Side-chain changes in a nanobody modelled against a cupin domain protein

The target is an (S)-ureidoglycine aminohydrolase cupin domain-containing protein from Roseobacteraceae.

Target sequence: MTAAAGQGAFCPQTDIPNPETPMSLLVPLDPSPDFAPKEATAAPERLLEGAPSFKTWELDTALAEAAKWGKIRTGIWEATAGKTISIKGETFEFCHILSGRCEISEDGGETHVFGAGDSFVMKPGFTGSRNTLETVKKIFVIAS

Starting nanobody, numbered sequentially along the chain: EVQLVESGGGLVQAGGSLRLSCVASGIELGKYIMAWYRQPPGNERDWVATIFGGSGYYADSVKGRFTVSRDNAKNTLYLQMNSLEPEDTATYYCWDFKRQIWGQGTLVTVSS

The predicted pose of the binder on its target:
């Protein structure tokens, strides 16, 4: 996942009822979060073209620390145009593109183009590049 | 076991050139993204160059002076360093992005 680990807080929900319970196990994802994201730019060693910037909104940082089968991160990620190296290491990542357009190329393999409505998985061991052509917003699920 | 072994460092005058080598065992370098980093005395490791596919990518401080390449027949990554400056003094490491392993390093000292 090129989106860096980030800090998120629960945010006030504008169109969802505010439950009276101390905790909810059903957590809606707002594709337009109203809390501040963690902001980043491409690390120089991963930057191939352009000057992309990244924003990460973490849905539930408590689960990221406590899941019995590893860390699970969910949230919204946004990237402006640019090309970077993408390395997953031991990380699994599911992505669903909400808007924008990008190319994902596997090192030694093929290039795929993804736009709004598309989904894909990057398995552990994936090494390649992401070329964001039009600002991408996506839902991500990362297990590590 | 996968190992990366750097060589080719030494003492060189400012303006001079050196070619560093990184020989890999246990992996085929031609399929992987590889990089060179350097650690100046008393400082953190800094990225120097990456080879991705057939293309090299460079930190601004070395662009135009350094060239990364590889020889798949010898399973070796190279860093050609030209127009060396005292600020290039560092221990140089090769790095395998996929396996996240370092070599042992080779010392380059550039005297004025």
């Amino acid at each position: 996942m090129t989106a860096a680990a980030g800090q998120g807080a629960f945010c006030p929900q504008t169109d969802i009822p505010n439950p009276e319970t101390p905790m909810s196990l059903l957590v809606p994802l707002d594709p337009s979060p109203d809390f501040a994201p963690k902001e980043a730019t491409a690390a120089p060693e991963r930057l191939l073209e352009g000057a992309p910037s990244f924003k990460t909104w973490e849905l539930d940082t408590a689960l990221a620390e406590a899941a019995k089968w590893g860390k699970i991160r969910t949230g919204i990620w946004e990237a402006t145009a640019g090309k970077t190296i993408s390395i997953k290491g031991e990380t699994f990542e599911f992505c669903h593109i909400l808007s924008g357009r990008c190319e994902i190329s596997e090192d030694g393999g093929e290039t795929h183009v993804f736009g709004a409505g598309d989904s894909f998985v990057m398995k552990p061991g994936f090494t390649g590049s992401r070329n964001t052509l039009e600002t991408v917003k996506k839902i991500f699920v990362i297990a590590s | 076991e996968v190992q990366l072994v750097e060589s080719g460092g030494g003492l060189v005058q400012a303006g001079g050139s050196l070619r560093l080598s990184c020989v890999a065992s246990g992996i085929e370098l031609g399929k992987y993204i590889m990089a060179w980093y350097r650690q100046p005395p008393g400082n953190e490791r800094d990225w120097v160059a990456t080879i991705f596919g057939g293309s090299g990518y460079y930190a601004d401080s070395v662009k135009g002076r350094f060239t990364v390449s590889r020889d798949n027949a010898k399973n070796t990554l190279y860093l050609q360093m030209n127009s060396l400056e005292p600020e290039d003094t560092a221990t140089y490491y090769c790095w395998d992005f996929k396996r996240q392993i370092w070599g042992q390093g080779t010392l380059v000292t550039v005297s004025s």

Every structure and outcome here reflects a computed view of the interface, not a laboratory measurement.

In the first trial, Y32→A in the binder's CDR1 loop is predicted to strengthen binding. The starting design has no reliable placement on the target, whereas the variant settles with A32 just grazing target D107. Alanine contributes so little contact that the gain probably comes from removing an obstructive ring. This variant becomes the baseline.

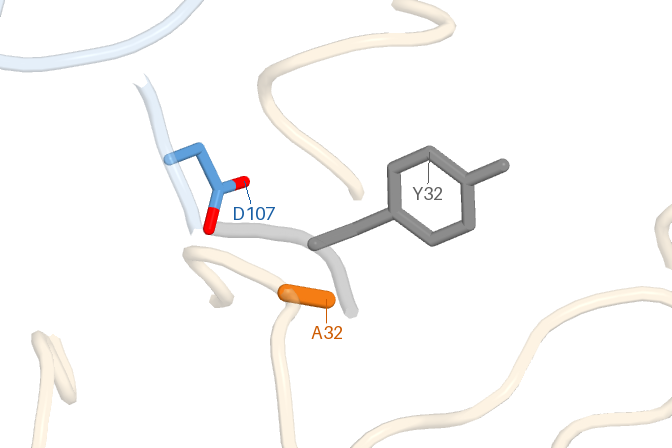
Y32→A beside target D107, with the old side chain gray, the new one orange and target residues blue. In every panel, a dashed line is a polar contact in that particular model; the text goes by what most predictions agree on, which may be fewer bonds.

The I33→L form of the binder is expected to grip the target less tightly. In the baseline, I33 of CDR1 rests against target I85, D107, T127 and G128; with leucine, the binding arrangement becomes uncertain. The two side chains are equal in size and both hydrophobic, which suggests that the position of the branch matters. I33 stays.

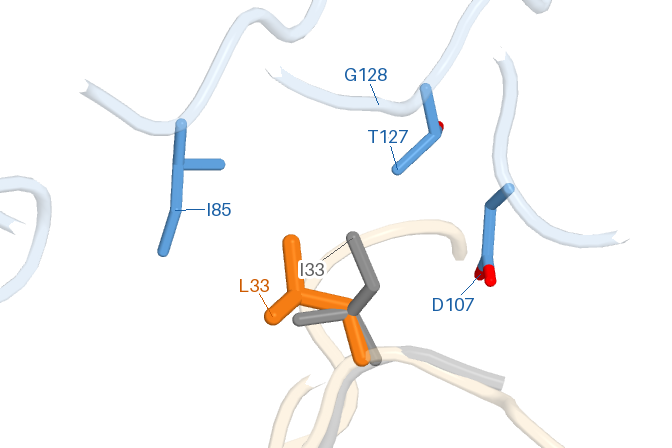
I33→L with target I85, D107, T127 and G128.

With F52→W/Y57→F in CDR2, predicted binding weakens. Binder F52 lies against target L48, G128 and S129, and binder Y57 also leans on L48. The variant has no dependable fit and is dropped. Tryptophan may be too bulky, or the tyrosine hydroxyl may be missed, but this trial cannot separate the two.

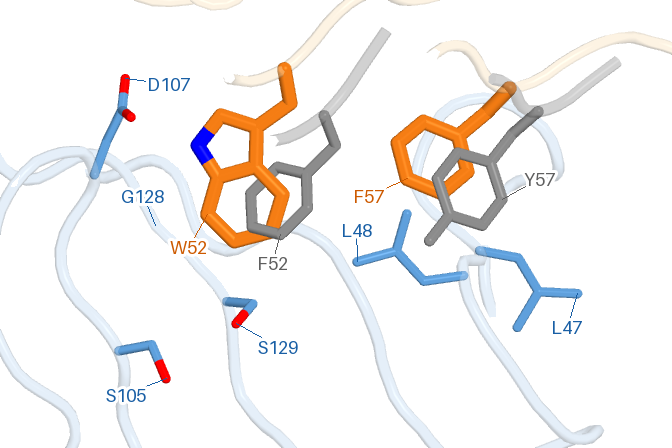
F52→W/Y57→F with target L47, L48, G128 and S129 among the residues drawn.

The computed outcome of A32→T/Y57→E is a much less stable complex. Binder A32 only brushes target D107, while binder Y57 covers target L48. A charged glutamate plausibly suits that leucine poorly, although the variant yields no trustworthy structure and threonine may share the blame. Neither change is kept.

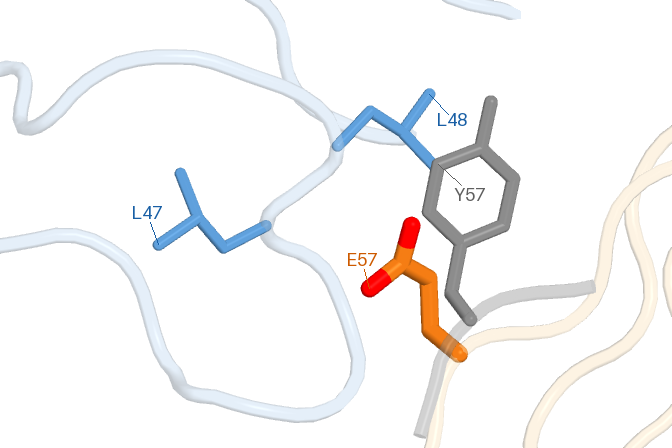
Y57→E near target L47 and L48.

The R99→H variant looks, in the prediction, like a worse binder than the baseline. R99, in CDR3, has no consistent target partner at this stage, yet histidine leaves the binder's placement unresolved. The contacts do not explain the loss. Arginine stays.

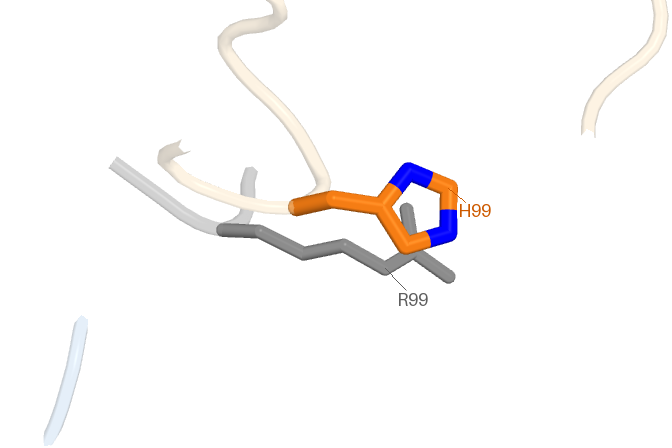
R99→H, with no target residue near enough to draw.

With K31→R/T50→L, the binder is predicted to bind far less tightly. K31 in CDR1 skims target D107 and G108, and T50 in CDR2 skims target E45 and I85. The variant finds no clear seat, perhaps because one of the larger side chains crowds the interface. The baseline stands.

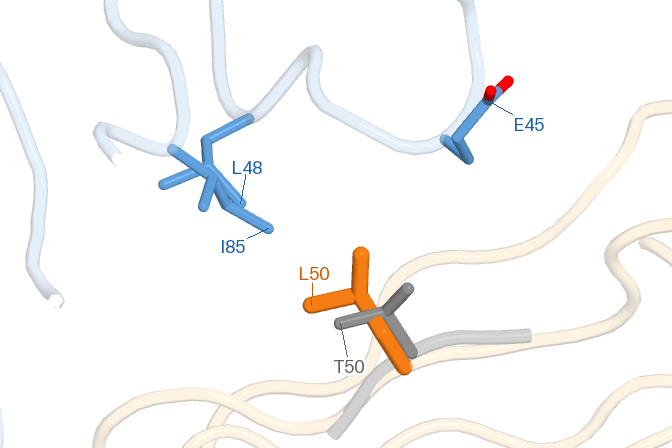
T50→L with target E45, L48 and I85.

I33→Q/Y57→A greatly weakens modelled binding and leaves no well-defined complex. Glutamine puts a polar amide where isoleucine meets target I85 and its neighbours, and alanine removes the ring lying on target L48. Lost hydrophobic packing at either site is a likely cause, and both changes are discarded.

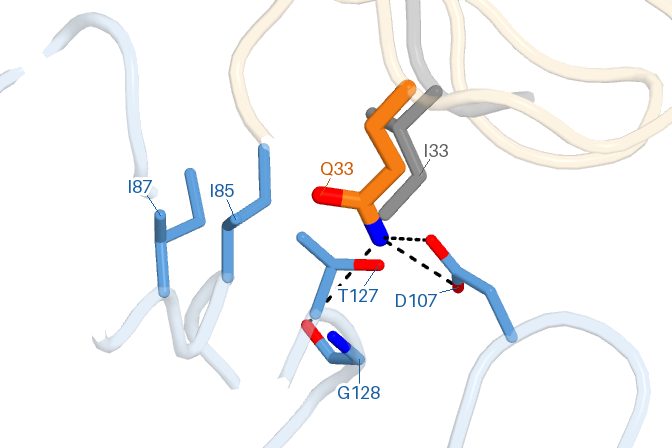
I33→Q with target I85, I87, D107, T127 and G128.

The K31→R/T50→Q/Y57→L form is expected to grip the target far less tightly, and it is set aside. The light contacts of binder K31 and T50, and the packing of Y57 against target L48, give way to an uncertain arrangement. Position 50 may have little room for a longer side chain, but both trials that lengthen it also carry R31, so the cause remains open.

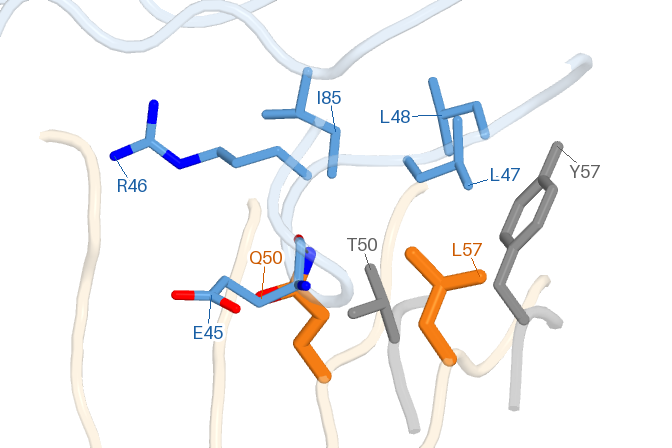
T50→Q/Y57→L with target E45, R46, L47, L48 and I85.

With K98→S in CDR3, computed binding weakens. The lysine lies along target T127, and the serine variant cannot be placed reliably. Lysine's long carbon chain can act as a packing surface, which serine is probably too short to supply. K98 is retained.

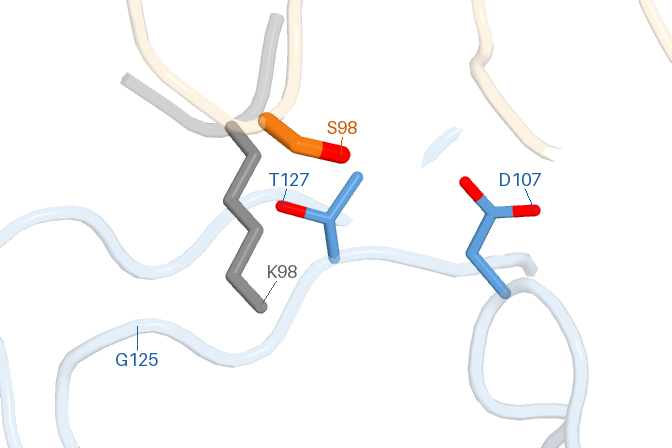
K98→S with target D107, G125 and T127.

The predicted outcome of T50→V is a strongly destabilized complex. Threonine makes only glancing contact with target E45 and I85, yet swapping its hydroxyl for a methyl leaves the binder without a settled position. Such faint contacts do not explain so large a loss. Since the shapes are nearly identical, polarity may be what counts, and T50 stays.

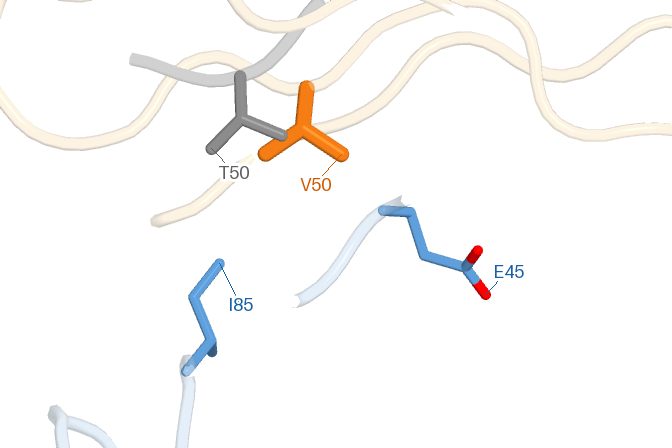
T50→V with target E45 and I85.

The F52→Y/G53→K variant is modelled as a better binder than the baseline. In CDR2, tyrosine keeps the packing against target L48 and S129, loses that against G128, and adds a hydrogen bond to S129. Position 53 has no lasting target contact as either glycine or lysine. The new bond is a plausible source of the gain, though neither change is tested alone. Both enter the baseline.

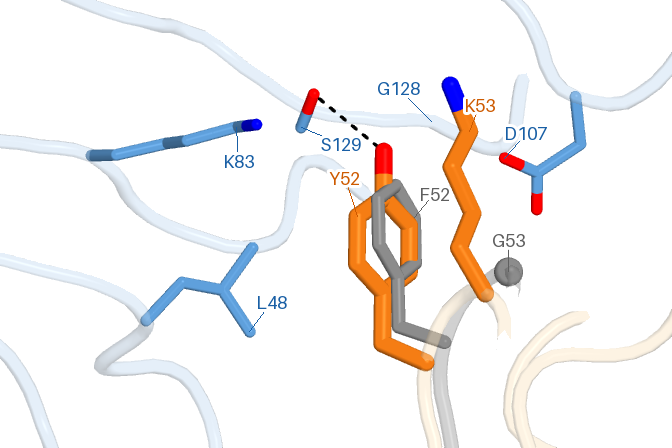
F52→Y/G53→K with target L48, K83, D107, G128 and S129.

With A32→Y/Y52→L/G54→E, the binder appears in the prediction to bind much less tightly. Binder A32 and G54 have no regular partners in this baseline, while Y52 supplies an aromatic ring and the hydrogen bond to target S129. The variant has no convincing fit and is dropped. Losing that ring, restoring bulk at 32 or adding charge at 54 could each contribute.

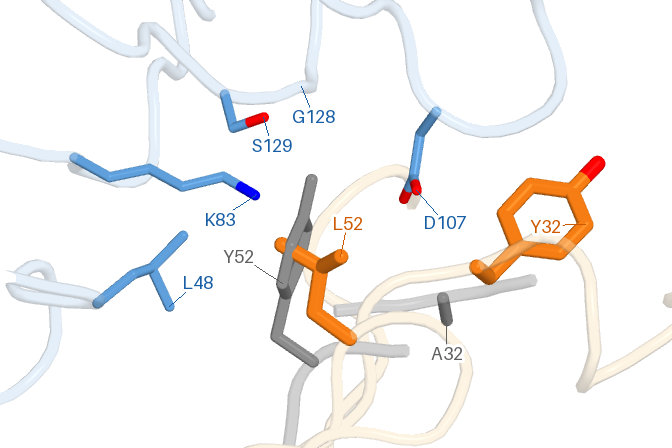
A32→Y/Y52→L with target L48, K83, D107, G128 and S129.

A32→Y/Y52→L/Q100→F sharply weakens predicted binding, and the complex is again poorly defined. Q100, in CDR3, has no persistent contact to lose. Suspicion falls on the two changes shared with the previous trial, especially as removing Y32 helped earlier. The baseline is unchanged.

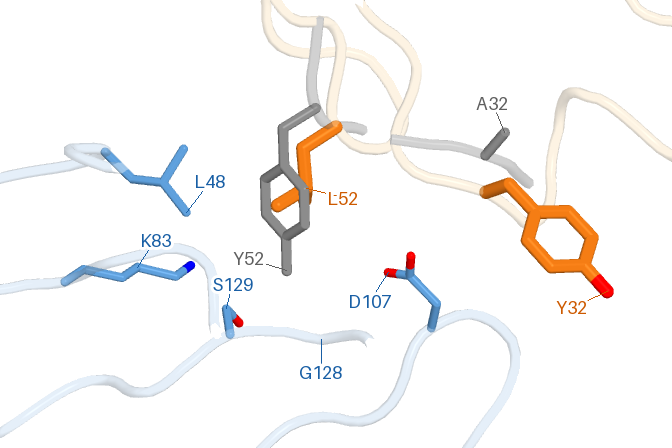
A32→Y/Y52→L in this variant, with target L48, K83, D107, G128 and S129.

The Y52→F/G56→W/Y57→N form is predicted to grip the target far more tightly. Binder F52 gives up the hydrogen bond but packs more widely, against target L48, S105, D107, G128 and S129. Binder W56 grazes target L48, where glycine had no steady contact. Binder N57 keeps the contact with L48, adds one with target L47 and hydrogen bonds to that residue's backbone.

Elsewhere, binder K31 gains a backbone-to-backbone hydrogen bond with target G108, the backbone of binder I33 bonds to target D107, and binder T50 now meets target L48. The whole binder seems to seat more closely, although no single change can claim the credit. All three are carried into the baseline.

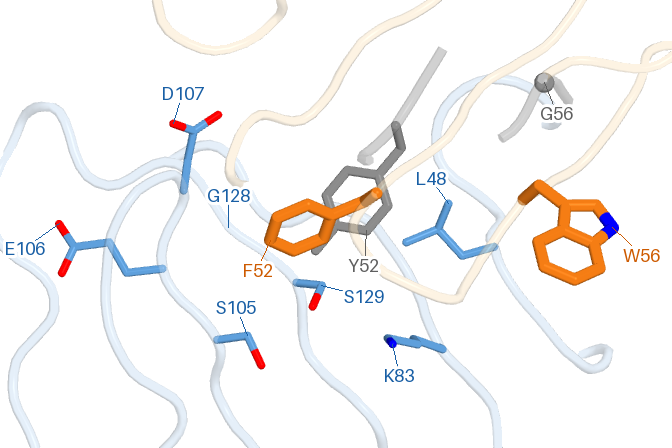
Y52→F/G56→W with target residues including L48, S105, D107, G128 and S129.

With N57→E, modelled binding weakens greatly. Glutamate still touches target L47, but it loses asparagine's hydrogen bond to that backbone and its packing against target L48. An amide can donate a hydrogen bond and a carboxylate cannot, which may explain the loss, along with the cost of placing a charge beside two leucines. N57 stays.

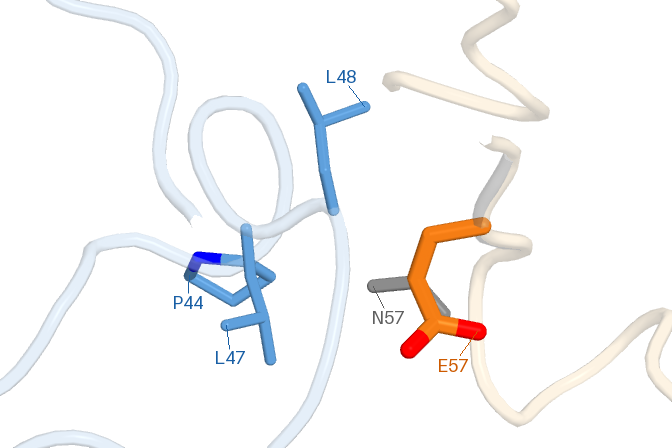
N57→E with target P44, L47 and L48.

The computed outcome of S55→R/R99→K is a far less stable complex. S55 in CDR2 nestles against target L48, E49 and K83, hydrogen bonding to the latter two. Arginine keeps the L48 contact and forms a salt bridge with E49, but loses K83. Binder R99 by now has a salt bridge with target D107, which lysine fails to maintain despite its like charge. Binder N57 gains a hydrogen bond to the backbone of target P44, while binder T50 loses its packing against L48. The new interactions apparently do not repay those lost, and neither change is kept.

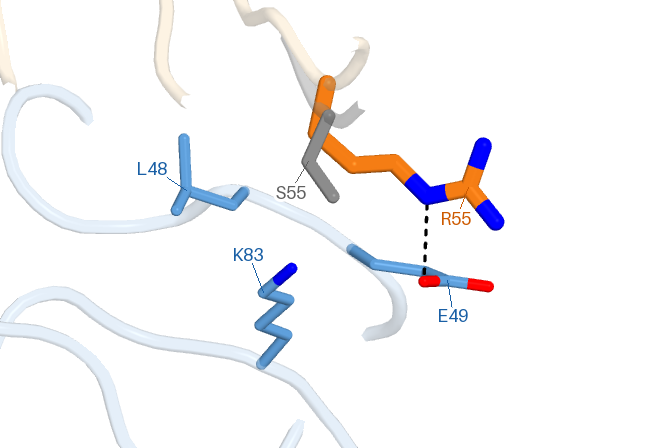
S55→R with target L48, E49 and K83.

The best design overall carries Y32→A/G53→K/G56→W/Y57→N, with position 52 back at its original phenylalanine. It has a confidently modelled interface and is predicted to bind far better than the start.

Final sequence: EVQLVESGGGLVQAGGSLRLSCVASGIELGKAIMAWYRQPPGNERDWVATIFKGSWNYADSVKGRFTVSRDNAKNTLYLQMNSLEPEDTATYYCWDFKRQIWGQGTLVTVSS

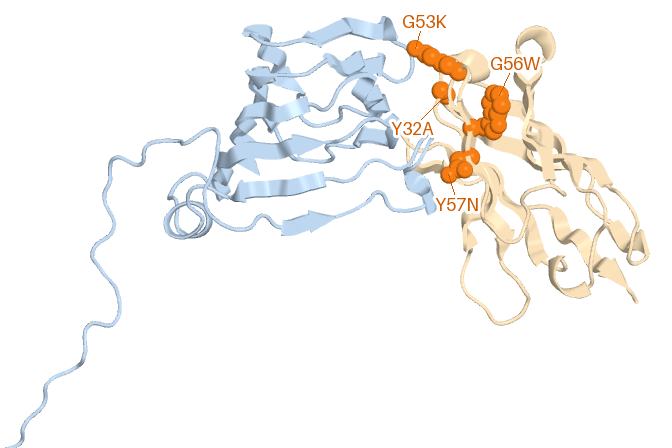
The final complex, with the target pale blue, the binder pale orange and side chains that differ from the start as orange spheres.

The predictions favor a binder whose CDR2 gathers around target L48. That means a phenylalanine or tyrosine ring at 52, with phenylalanine in the best design, and compact polar residues nearby: T50, S55 bonding to target E49 and K83, and N57 bonding to the backbone of target L47. In CDR1, they favor a small residue at 32 and isoleucine at 33, against target I85, T127 and G128.

A second cluster forms around target D107 to G109. The backbones of binder K31 and I33 hydrogen bond there, binder K53 bonds to the backbone of G109, binder K98 packs against D107 and target T127, and binder R99 supplies the salt bridge. Binder W47, in the framework, covers target P44 and E45, and binder F97 covers target I85 and I87. Neither is varied in these trials, nor is binder D96, whose negative charge sits close to that of target D107.

The predictions disfavor tyrosine at 32, glutamate at 57, serine at 98 and histidine at 99. They also warn against assuming that similar side chains are interchangeable, since I33→L and T50→V each cost predicted binding on their own.